# Nanobody variants against a RelE/ParE family toxin

Our target was a RelE/ParE family toxin from a type II toxin-antitoxin system of Alphaproteobacteria. The site comprised a strand near its N-terminus, the loop that follows, and neighbouring helices and strands.

Target sequence: MWTVLYYNDRVRREIEEWPVGIYADFLRLVEWLEAEGLDLRMPHSRAMSGGLFELRCKGPEGIGRAFYCTQVGRELVILHSIVKKSQATPDRDLKLARRRLKEVQS

Starting nanobody: EVQLVESGGGLVQPGGSLRLSCAASGFTFSDAAMSWVRQAPGKGLEWVAVISDNSDYIDYVDSVKGRFTISRDNAKKSLYLQMNSLRAEDTAVYYCARVFFRVGVPNKPSIDVRGQGTLVTVSS

Computed backbone of the complex, before any changes:
């Protein structure tokens, strides 16, 4: 069983402020992450190179994306999130997620 | 390299006060949730207090509520614990820790990194 963690309280607050349908899907997918870890795959999760992963949470309001990494002891750390209409991830959000990934895995 | 260095521990009489400090380096302190945890002789780790990155969320274990105050200074990359009305039961090594919050259990942080600790002894 995997433990799913927030990088900090800001990440927690931002995800908890997602539209309710997207947040409900997030909680459902977290249960799958707890059970399956890295075995969770498309369309729910994708690998993004360098040990970064993306969880795709869908509701009637749109798509939320939560970036995560793993660390020792079967832990997954949610590093950053975005809620937007576009499939593309802005450069600044990717850079932030990768900086936090390095801090977690340092 | 991530480093957390605690200071301010010592011997104090019951009812007394101490202020613990923690100097942080090697990570973005202003981005991190932080905690004080303690370990009494022969016991496991006990979570004492947690503070979010911007201090909007603060919580304590019931046994220290009203007596202990956690705070931080992000400009100085420092975490503090003001301990008042100390009791013999507060005797422990106190550790500064960088923590993550668990999804679905927000009041039970997971320790990522901790320092070497500072000893607090409360004795007559």
């Amino acid at each position: 069983m995997w433990t799913v963690l927030y990088y900090n309280d800001r990440v927690r607050r931002e995800i908890e402020e997602w539209p309710v349908g997207i947040y409900a899907d997030f909680l459902r997918l977290v249960e799958w992450l707890e059970a399956e870890g890295l075995d969770l795959r498309m369309p729910h999760s994708r690998a993004m190179s360098g040990g970064l992963f993306e969880l795709r949470c869908k509701g009637p309001e749109g798509i939320g994306r939560a970036f995560y990494c793993t660390q020792v002891g079967r832990e997954l750390v949610i590093l950053h999130s975005i809620v937007k209409k576009s499939q593309a991830t802005p450069d600044r959000d990717l850079k932030l997620a990768r900086r936090r990934l390095k801090e977690v895995q340092s | 390299e991530v480093q957390l260095v605690e200071s301010g521990g010592g011997l104090v009489q019951p009812g007394g006060s101490l202020r613990l400090s923690c100097a942080a380096s090697g990570f973005t302190f202003s981005d991190a949730a932080m905690s004080w945890v303690r370990q009494a002789p022969g016991k496991g780790l006990e979570w004492v207090a947690v503070i979010s990155d911007n201090s909007d969320y603060i919580d304590y274990v019931d046994s220290v509520k009203g007596r202990f105050t956690i705070s931080r200074d992000n400009a100085k990359k420092s975490l503090y614990l003001q301990m008042n009305s100390l009791r013999a039961e507060d005797t422990a090594v106190y550790y500064c820790a960088r923590v993550f919050f668990r999804v679905g259990v927000p009041n039970k942080p997971s320790i990522d990194v901790r320092g070497q600790g500072t000893l607090v002894t409360v004795s007559s």

All structures and outcomes here were computed predictions, with no confirmation by experiment. Numbering is sequential along each chain, not by an antibody scheme.

At the start, the binder's CDR3 lay along that strand, with Phe101 and Val103 forming backbone hydrogen bonds to target Tyr6 and Val4. In CDR1, Thr28 hydrogen-bonded to target Arg99 and Glu103, while Asp31 formed salt bridges with target Arg99 and Arg100.

1. We begin with Asp56→Glu in CDR2, which matched the starting design in silico. Both acids only grazed target Arg13, so the extra reach apparently added nothing. Asp56 stayed.

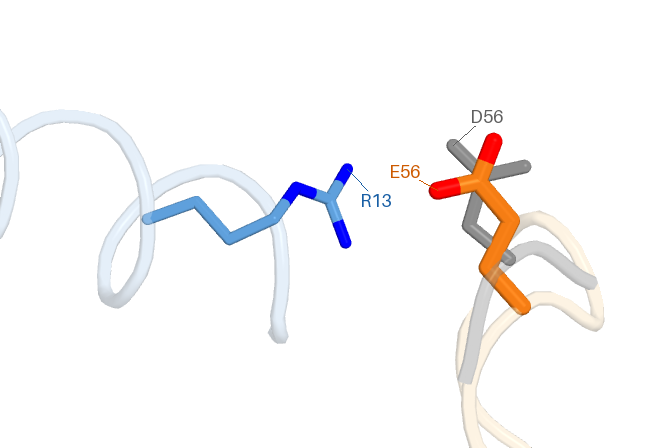
Asp56→Glu beside target Arg13, with the old side chain gray, the new one orange and target residues blue. The close-ups each come from a single predicted structure, whose polar contacts are dashed; the text counts only contacts that most of the models share.

2. Asp53→Ile/Phe101→His/Val103→Ile underperformed the start by a wide margin. The original residues had supplied a salt bridge to target Arg10, the strand pairing, and packing against target Phe26 and Val30. This candidate could not be placed reliably on the toxin, so we cannot say which change mattered.

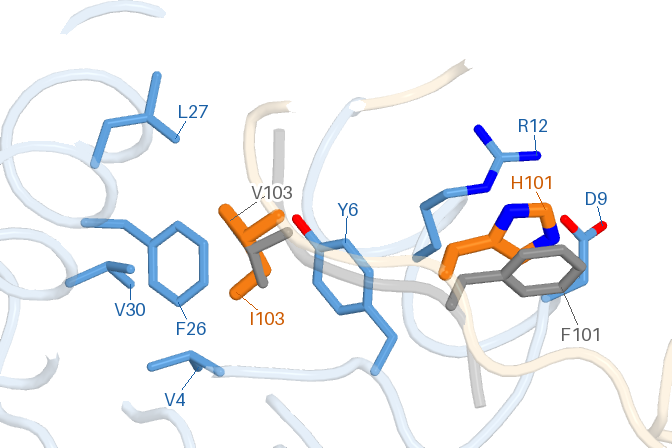
Val103→Ile and Phe101→His, with target Val4, Tyr6, Asp9, Phe26 and Val30.

3. Arg102→Ser in CDR3 outperformed the start in silico and became the best design so far. Arginine had rested against target Thr3 and Leu5, whereas serine only brushed Val4 and Leu5. Binder Asp31 also gained a hydrogen bond to target Asn8. A long, charged side chain may have been ill suited to this largely nonpolar stretch.

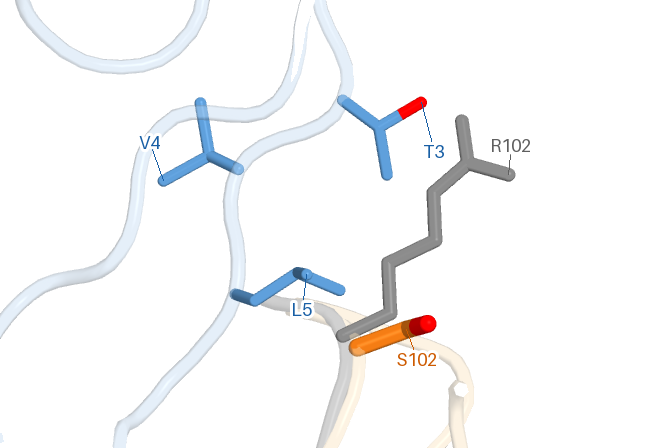
Arg102→Ser, with target Thr3, Val4 and Leu5.

4. Asp31→Asn in CDR1 greatly underperformed the Ser102 design. The neutral amide gave up the salt bridges to target Arg99 and Arg100, and the residue hydrogen-bonded to Asp9 and Arg10 instead. Binder Thr28 lost its hydrogen bonds too. The charge probably helped anchor CDR1 in this setting.

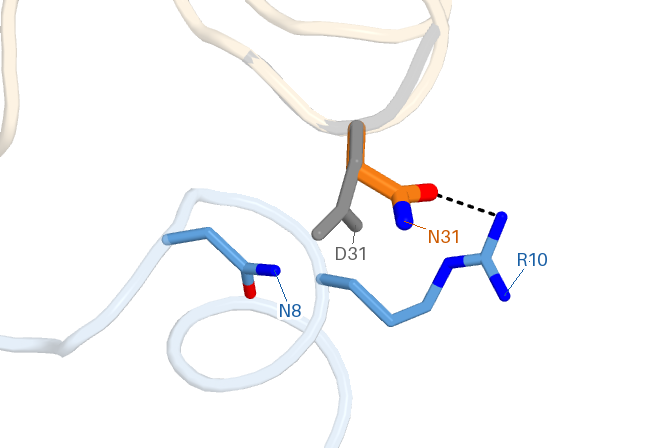
Asp31→Asn near target Asn8 and Arg10, with the old binder laid onto the new pose.

5. With Phe27→Arg/Thr28→Glu/Asp56→Gln, the nanobody underperformed the best design so far. Glu28 formed a salt bridge with target Arg99 but sat near the like-charged Glu103. Binder Arg27 and Gln56 found no lasting partner, the bridge to target Arg13 disappeared, and the pose shifted. Repulsion and lost charge pairing may both have contributed.

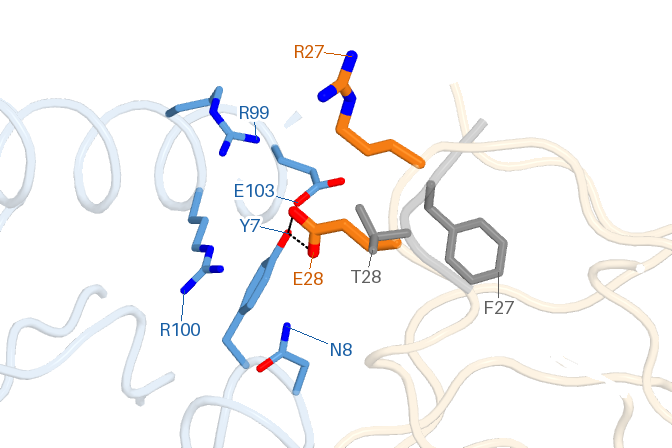
Thr28→Glu and Phe27→Arg near target Tyr7, Arg99 and Glu103, with the old binder laid onto the new pose.

6. Lys108→Arg left the in silico standing essentially unchanged and was not kept. Neither side chain at this CDR3 position made sustained contact with the toxin.

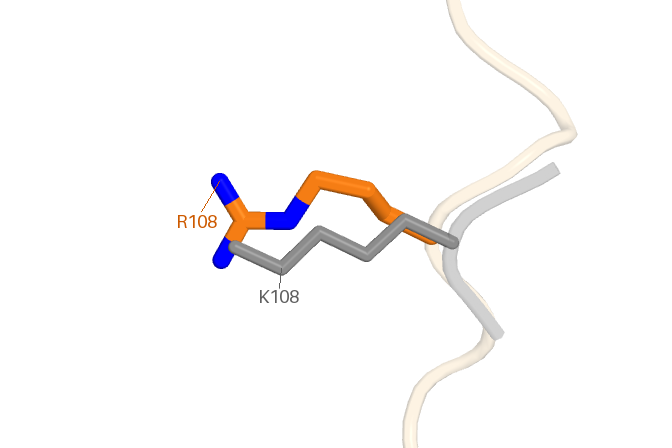
Lys108→Arg, with no target residue near enough to draw.

7. Thr28→His came out level with the best design so far. Histidine preserved the side-chain hydrogen bonds to target Arg99 and Glu103, suggesting that either polar residue could do this job. Threonine remained.

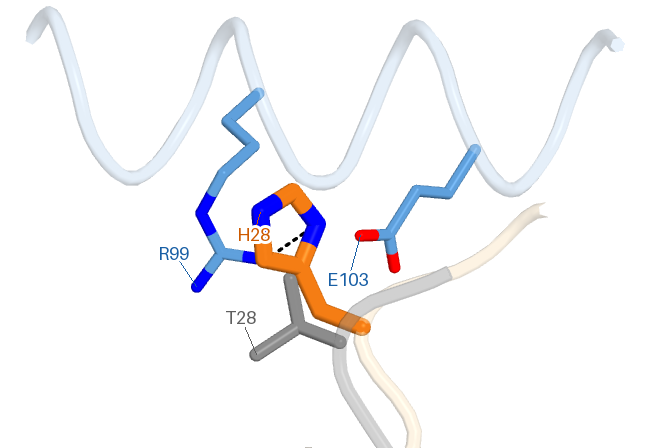
Thr28→His, with target Arg99 and Glu103.

8. Val99→Lys, early in CDR3, underperformed heavily in silico. Valine had only skimmed target Tyr7, and lysine made no stable contact, yet the pose moved and binder Thr28 lost its hydrogen bonds. The effect was presumably indirect, perhaps because a compact residue here supported the loop.

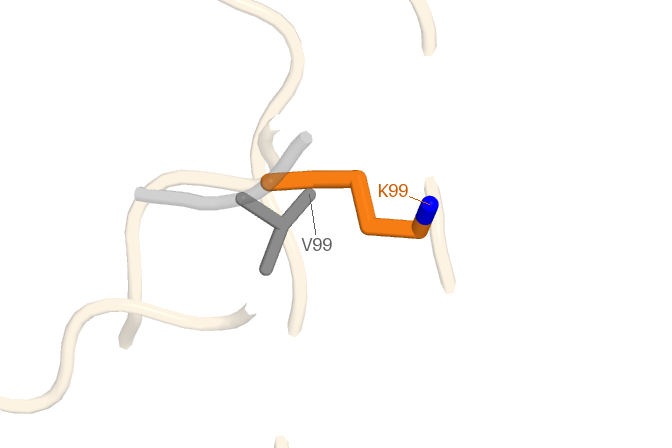
Val99→Lys, with the old binder laid onto the new pose and no target residue near enough to draw.

9. Asp31→Thr/Ser102→Ala/Asp112→Ser roughly tied with the best design so far and was set aside. Thr31 lacked the salt bridges but hydrogen-bonded to target Asn8 and Asp9, while binder Ala102 made only light contacts and Ser112 no steady ones. New contacts between binder Asp53 and target Asp9 may have helped offset the losses, which included binder Thr28's hydrogen bonds.

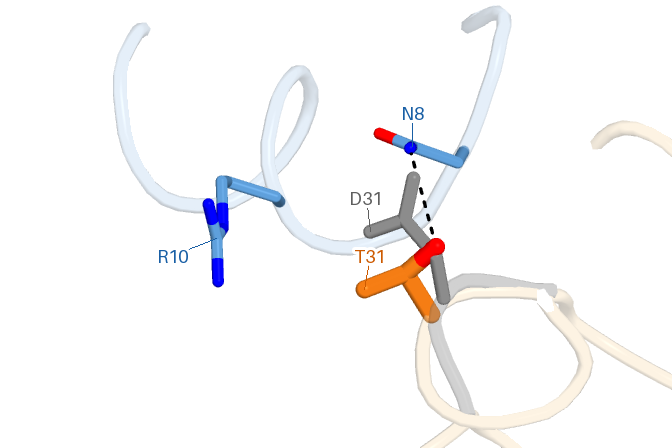
Asp31→Thr near target Asn8 and Arg10, with the old binder laid onto the new pose.

10. The candidate Ala33→Pro/Phe100→Tyr/Ser110→Lys underperformed in silico. Pro33 settled against target Asn8, and Lys110 maintained contact with target Leu5. Tyr100 kept target Leu5 and Tyr7 but lost Val77 and Val104, possibly because its hydroxyl suited those nonpolar neighbours poorly. Binder Thr28 again lost its hydrogen bonds, and no single substitution could be blamed.

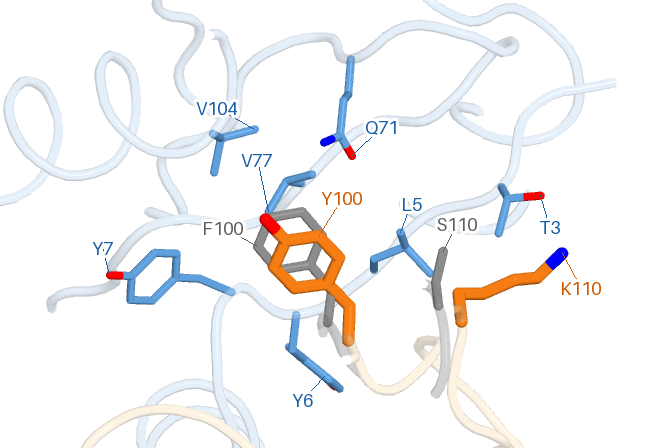
Phe100→Tyr and Ser110→Lys, with target Leu5, Tyr7, Val77 and Val104.

11. Ser102→Val outperformed the serine version in silico and was carried forward. Valine packed against target Leu5, which serine had hardly reached, although binder Ser110 loosened its own contact there. Small, nonpolar and comfortable in strands, valine plausibly fitted this surface better than either serine or arginine.

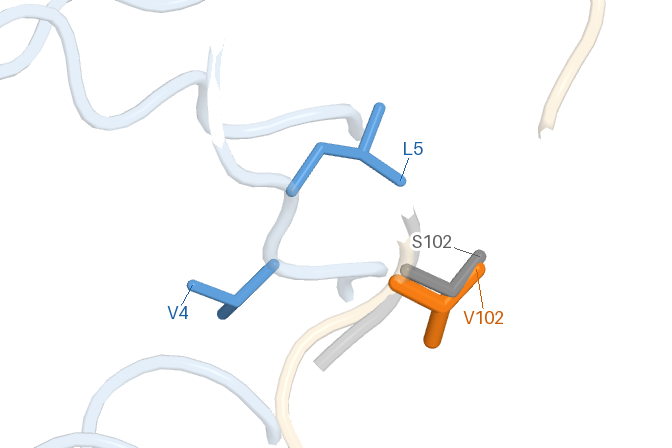
Ser102→Val, with target Val4 and Leu5.

12. Val102→Ile/Gly104→Thr/Pro106→Arg markedly underperformed that Val102 design. Ile102 added contact with target Thr3, Thr104 reached target Val30 and Glu34, and binder Arg106 stayed free. Elsewhere, salt bridges to target Arg100 and Arg13 were lost. Replacing glycine and proline may have disturbed the shape of CDR3, though the three effects could not be separated.

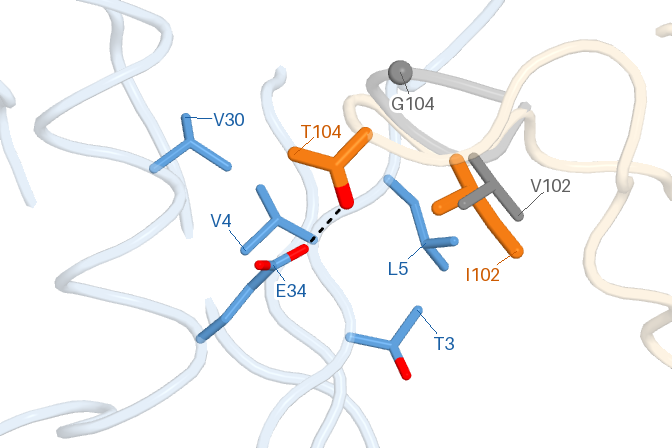
Val102→Ile and Gly104→Thr, with target Thr3, Leu5, Val30 and Glu34.

13. In CDR1, Ala32→Tyr underperformed the best design so far. Unlike alanine, tyrosine engaged the target, lying against Tyr7 and hydrogen-bonding to Glu103. However, binder Asp31 and Asp56 lost their bridges to target Arg100 and Arg13, which may have outweighed the gain.

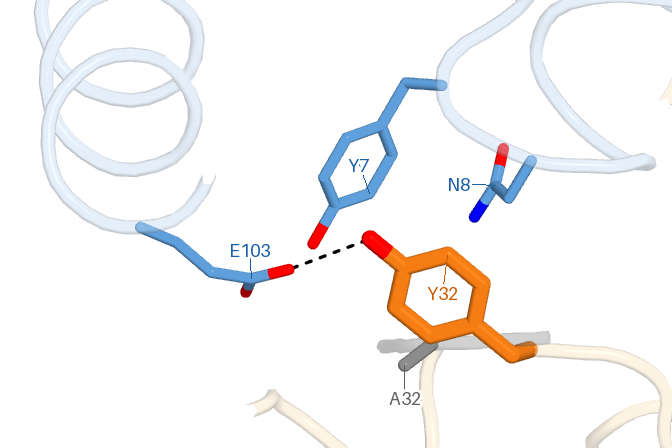
Ala32→Tyr, with target Tyr7, Asn8 and Glu103.

14. Val99→Tyr underperformed in silico by a large margin. The ring found no steady partner, and neighbouring binder Phe100 came away from target Val77 and Val104. As with lysine, a larger residue here seemed to disrupt contacts made by others.

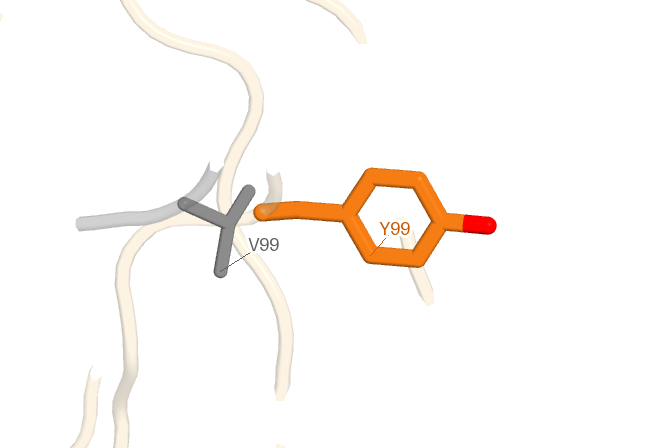
Val99→Tyr, with no target residue near enough to draw.

15. Thr28→Val/Asp31→Asn/Phe100→Tyr underperformed the Val102 design. Valine gave up the hydrogen bonds to target Arg99 and Glu103, asparagine lost both salt bridges, and tyrosine again missed target Val77 and Val104. Any of these losses could have contributed.

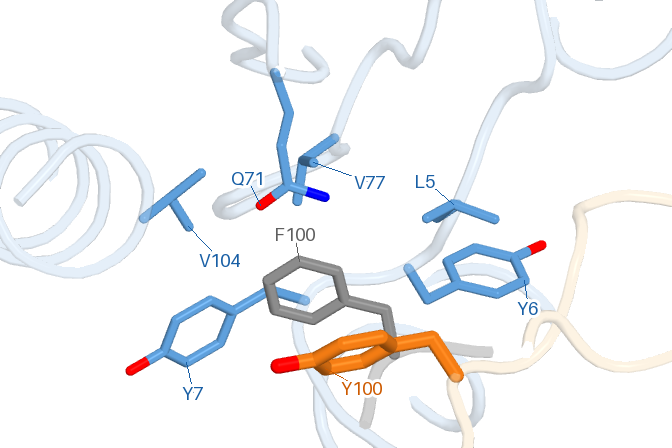
Phe100→Tyr, with target Leu5, Tyr7, Val77 and Val104.

16. Asp53→Tyr/Phe100→Arg/Ser110→Val outperformed the best design so far in silico and was kept. Tyr53 traded a salt bridge for packing against target Asp9, Arg10 and Arg13. Arg100 lost target Val77 and Val104, as tyrosine had, but lay along the strand and hydrogen-bonded to target Gln71 and the Tyr7 backbone. Val110 packed against target Leu5. CDR1 also changed partners, with Thr28 releasing target Glu103 and Asp31 pairing with the backbone of target Asp9 and Arg10. The new contacts apparently outweighed the old, but the credit belonged to the three substitutions together.

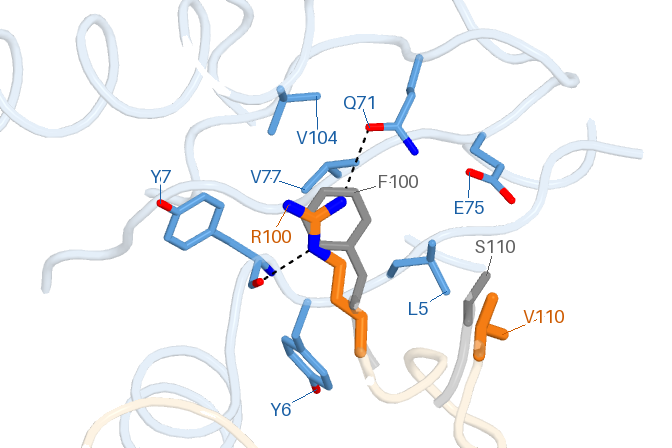
Phe100→Arg and Ser110→Val, with target Leu5, Tyr6, Tyr7 and Gln71.

That candidate ranked best overall. Carrying Asp53→Tyr/Phe100→Arg/Arg102→Val/Ser110→Val, it far outperformed the start in silico, and its interface was predicted with confidence.

Final nanobody: EVQLVESGGGLVQPGGSLRLSCAASGFTFSDAAMSWVRQAPGKGLEWVAVISYNSDYIDYVDSVKGRFTISRDNAKKSLYLQMNSLRAEDTAVYYCARVRFVVGVPNKPVIDVRGQGTLVTVSS

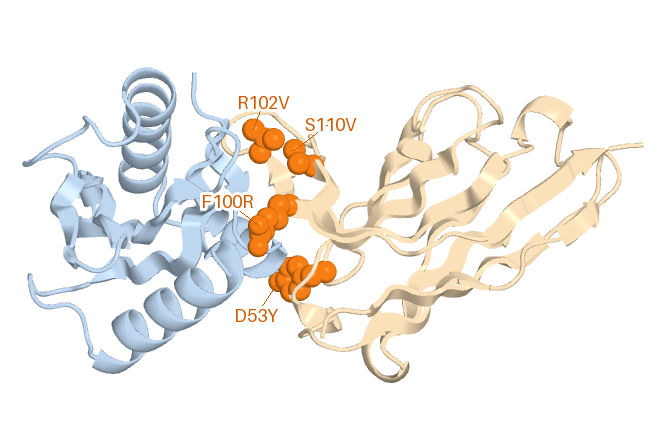
The final complex, with the target pale blue, the binder pale orange and side chains that differ from the start as orange spheres.

So what does this target want? The predictions favored a CDR3 paired with the toxin's N-terminal strand through the backbones of binder Phe101 and Val103, with Val103's side chain against target Phe26 and Val30. At binder position 102, they favored a compact nonpolar residue beside target Leu5, the only improvement isolated by single substitutions. As a set, they also favored an aromatic at binder position 53, a long hydrogen-bond donor at 100 and a small hydrophobe at 110. Acids at binder positions 31 and 56 completed the interface, meeting target Arg10 and Arg13.

The predictions disfavored large residues at binder position 99, tyrosine at 32 and asparagine at 31. Tyrosine at 100 and replacement of binder Gly104 and Pro106 also fared poorly, though they were tried only in combinations. Added contacts alone did not ensure better predicted binding, so each should be weighed against what the other loops lose.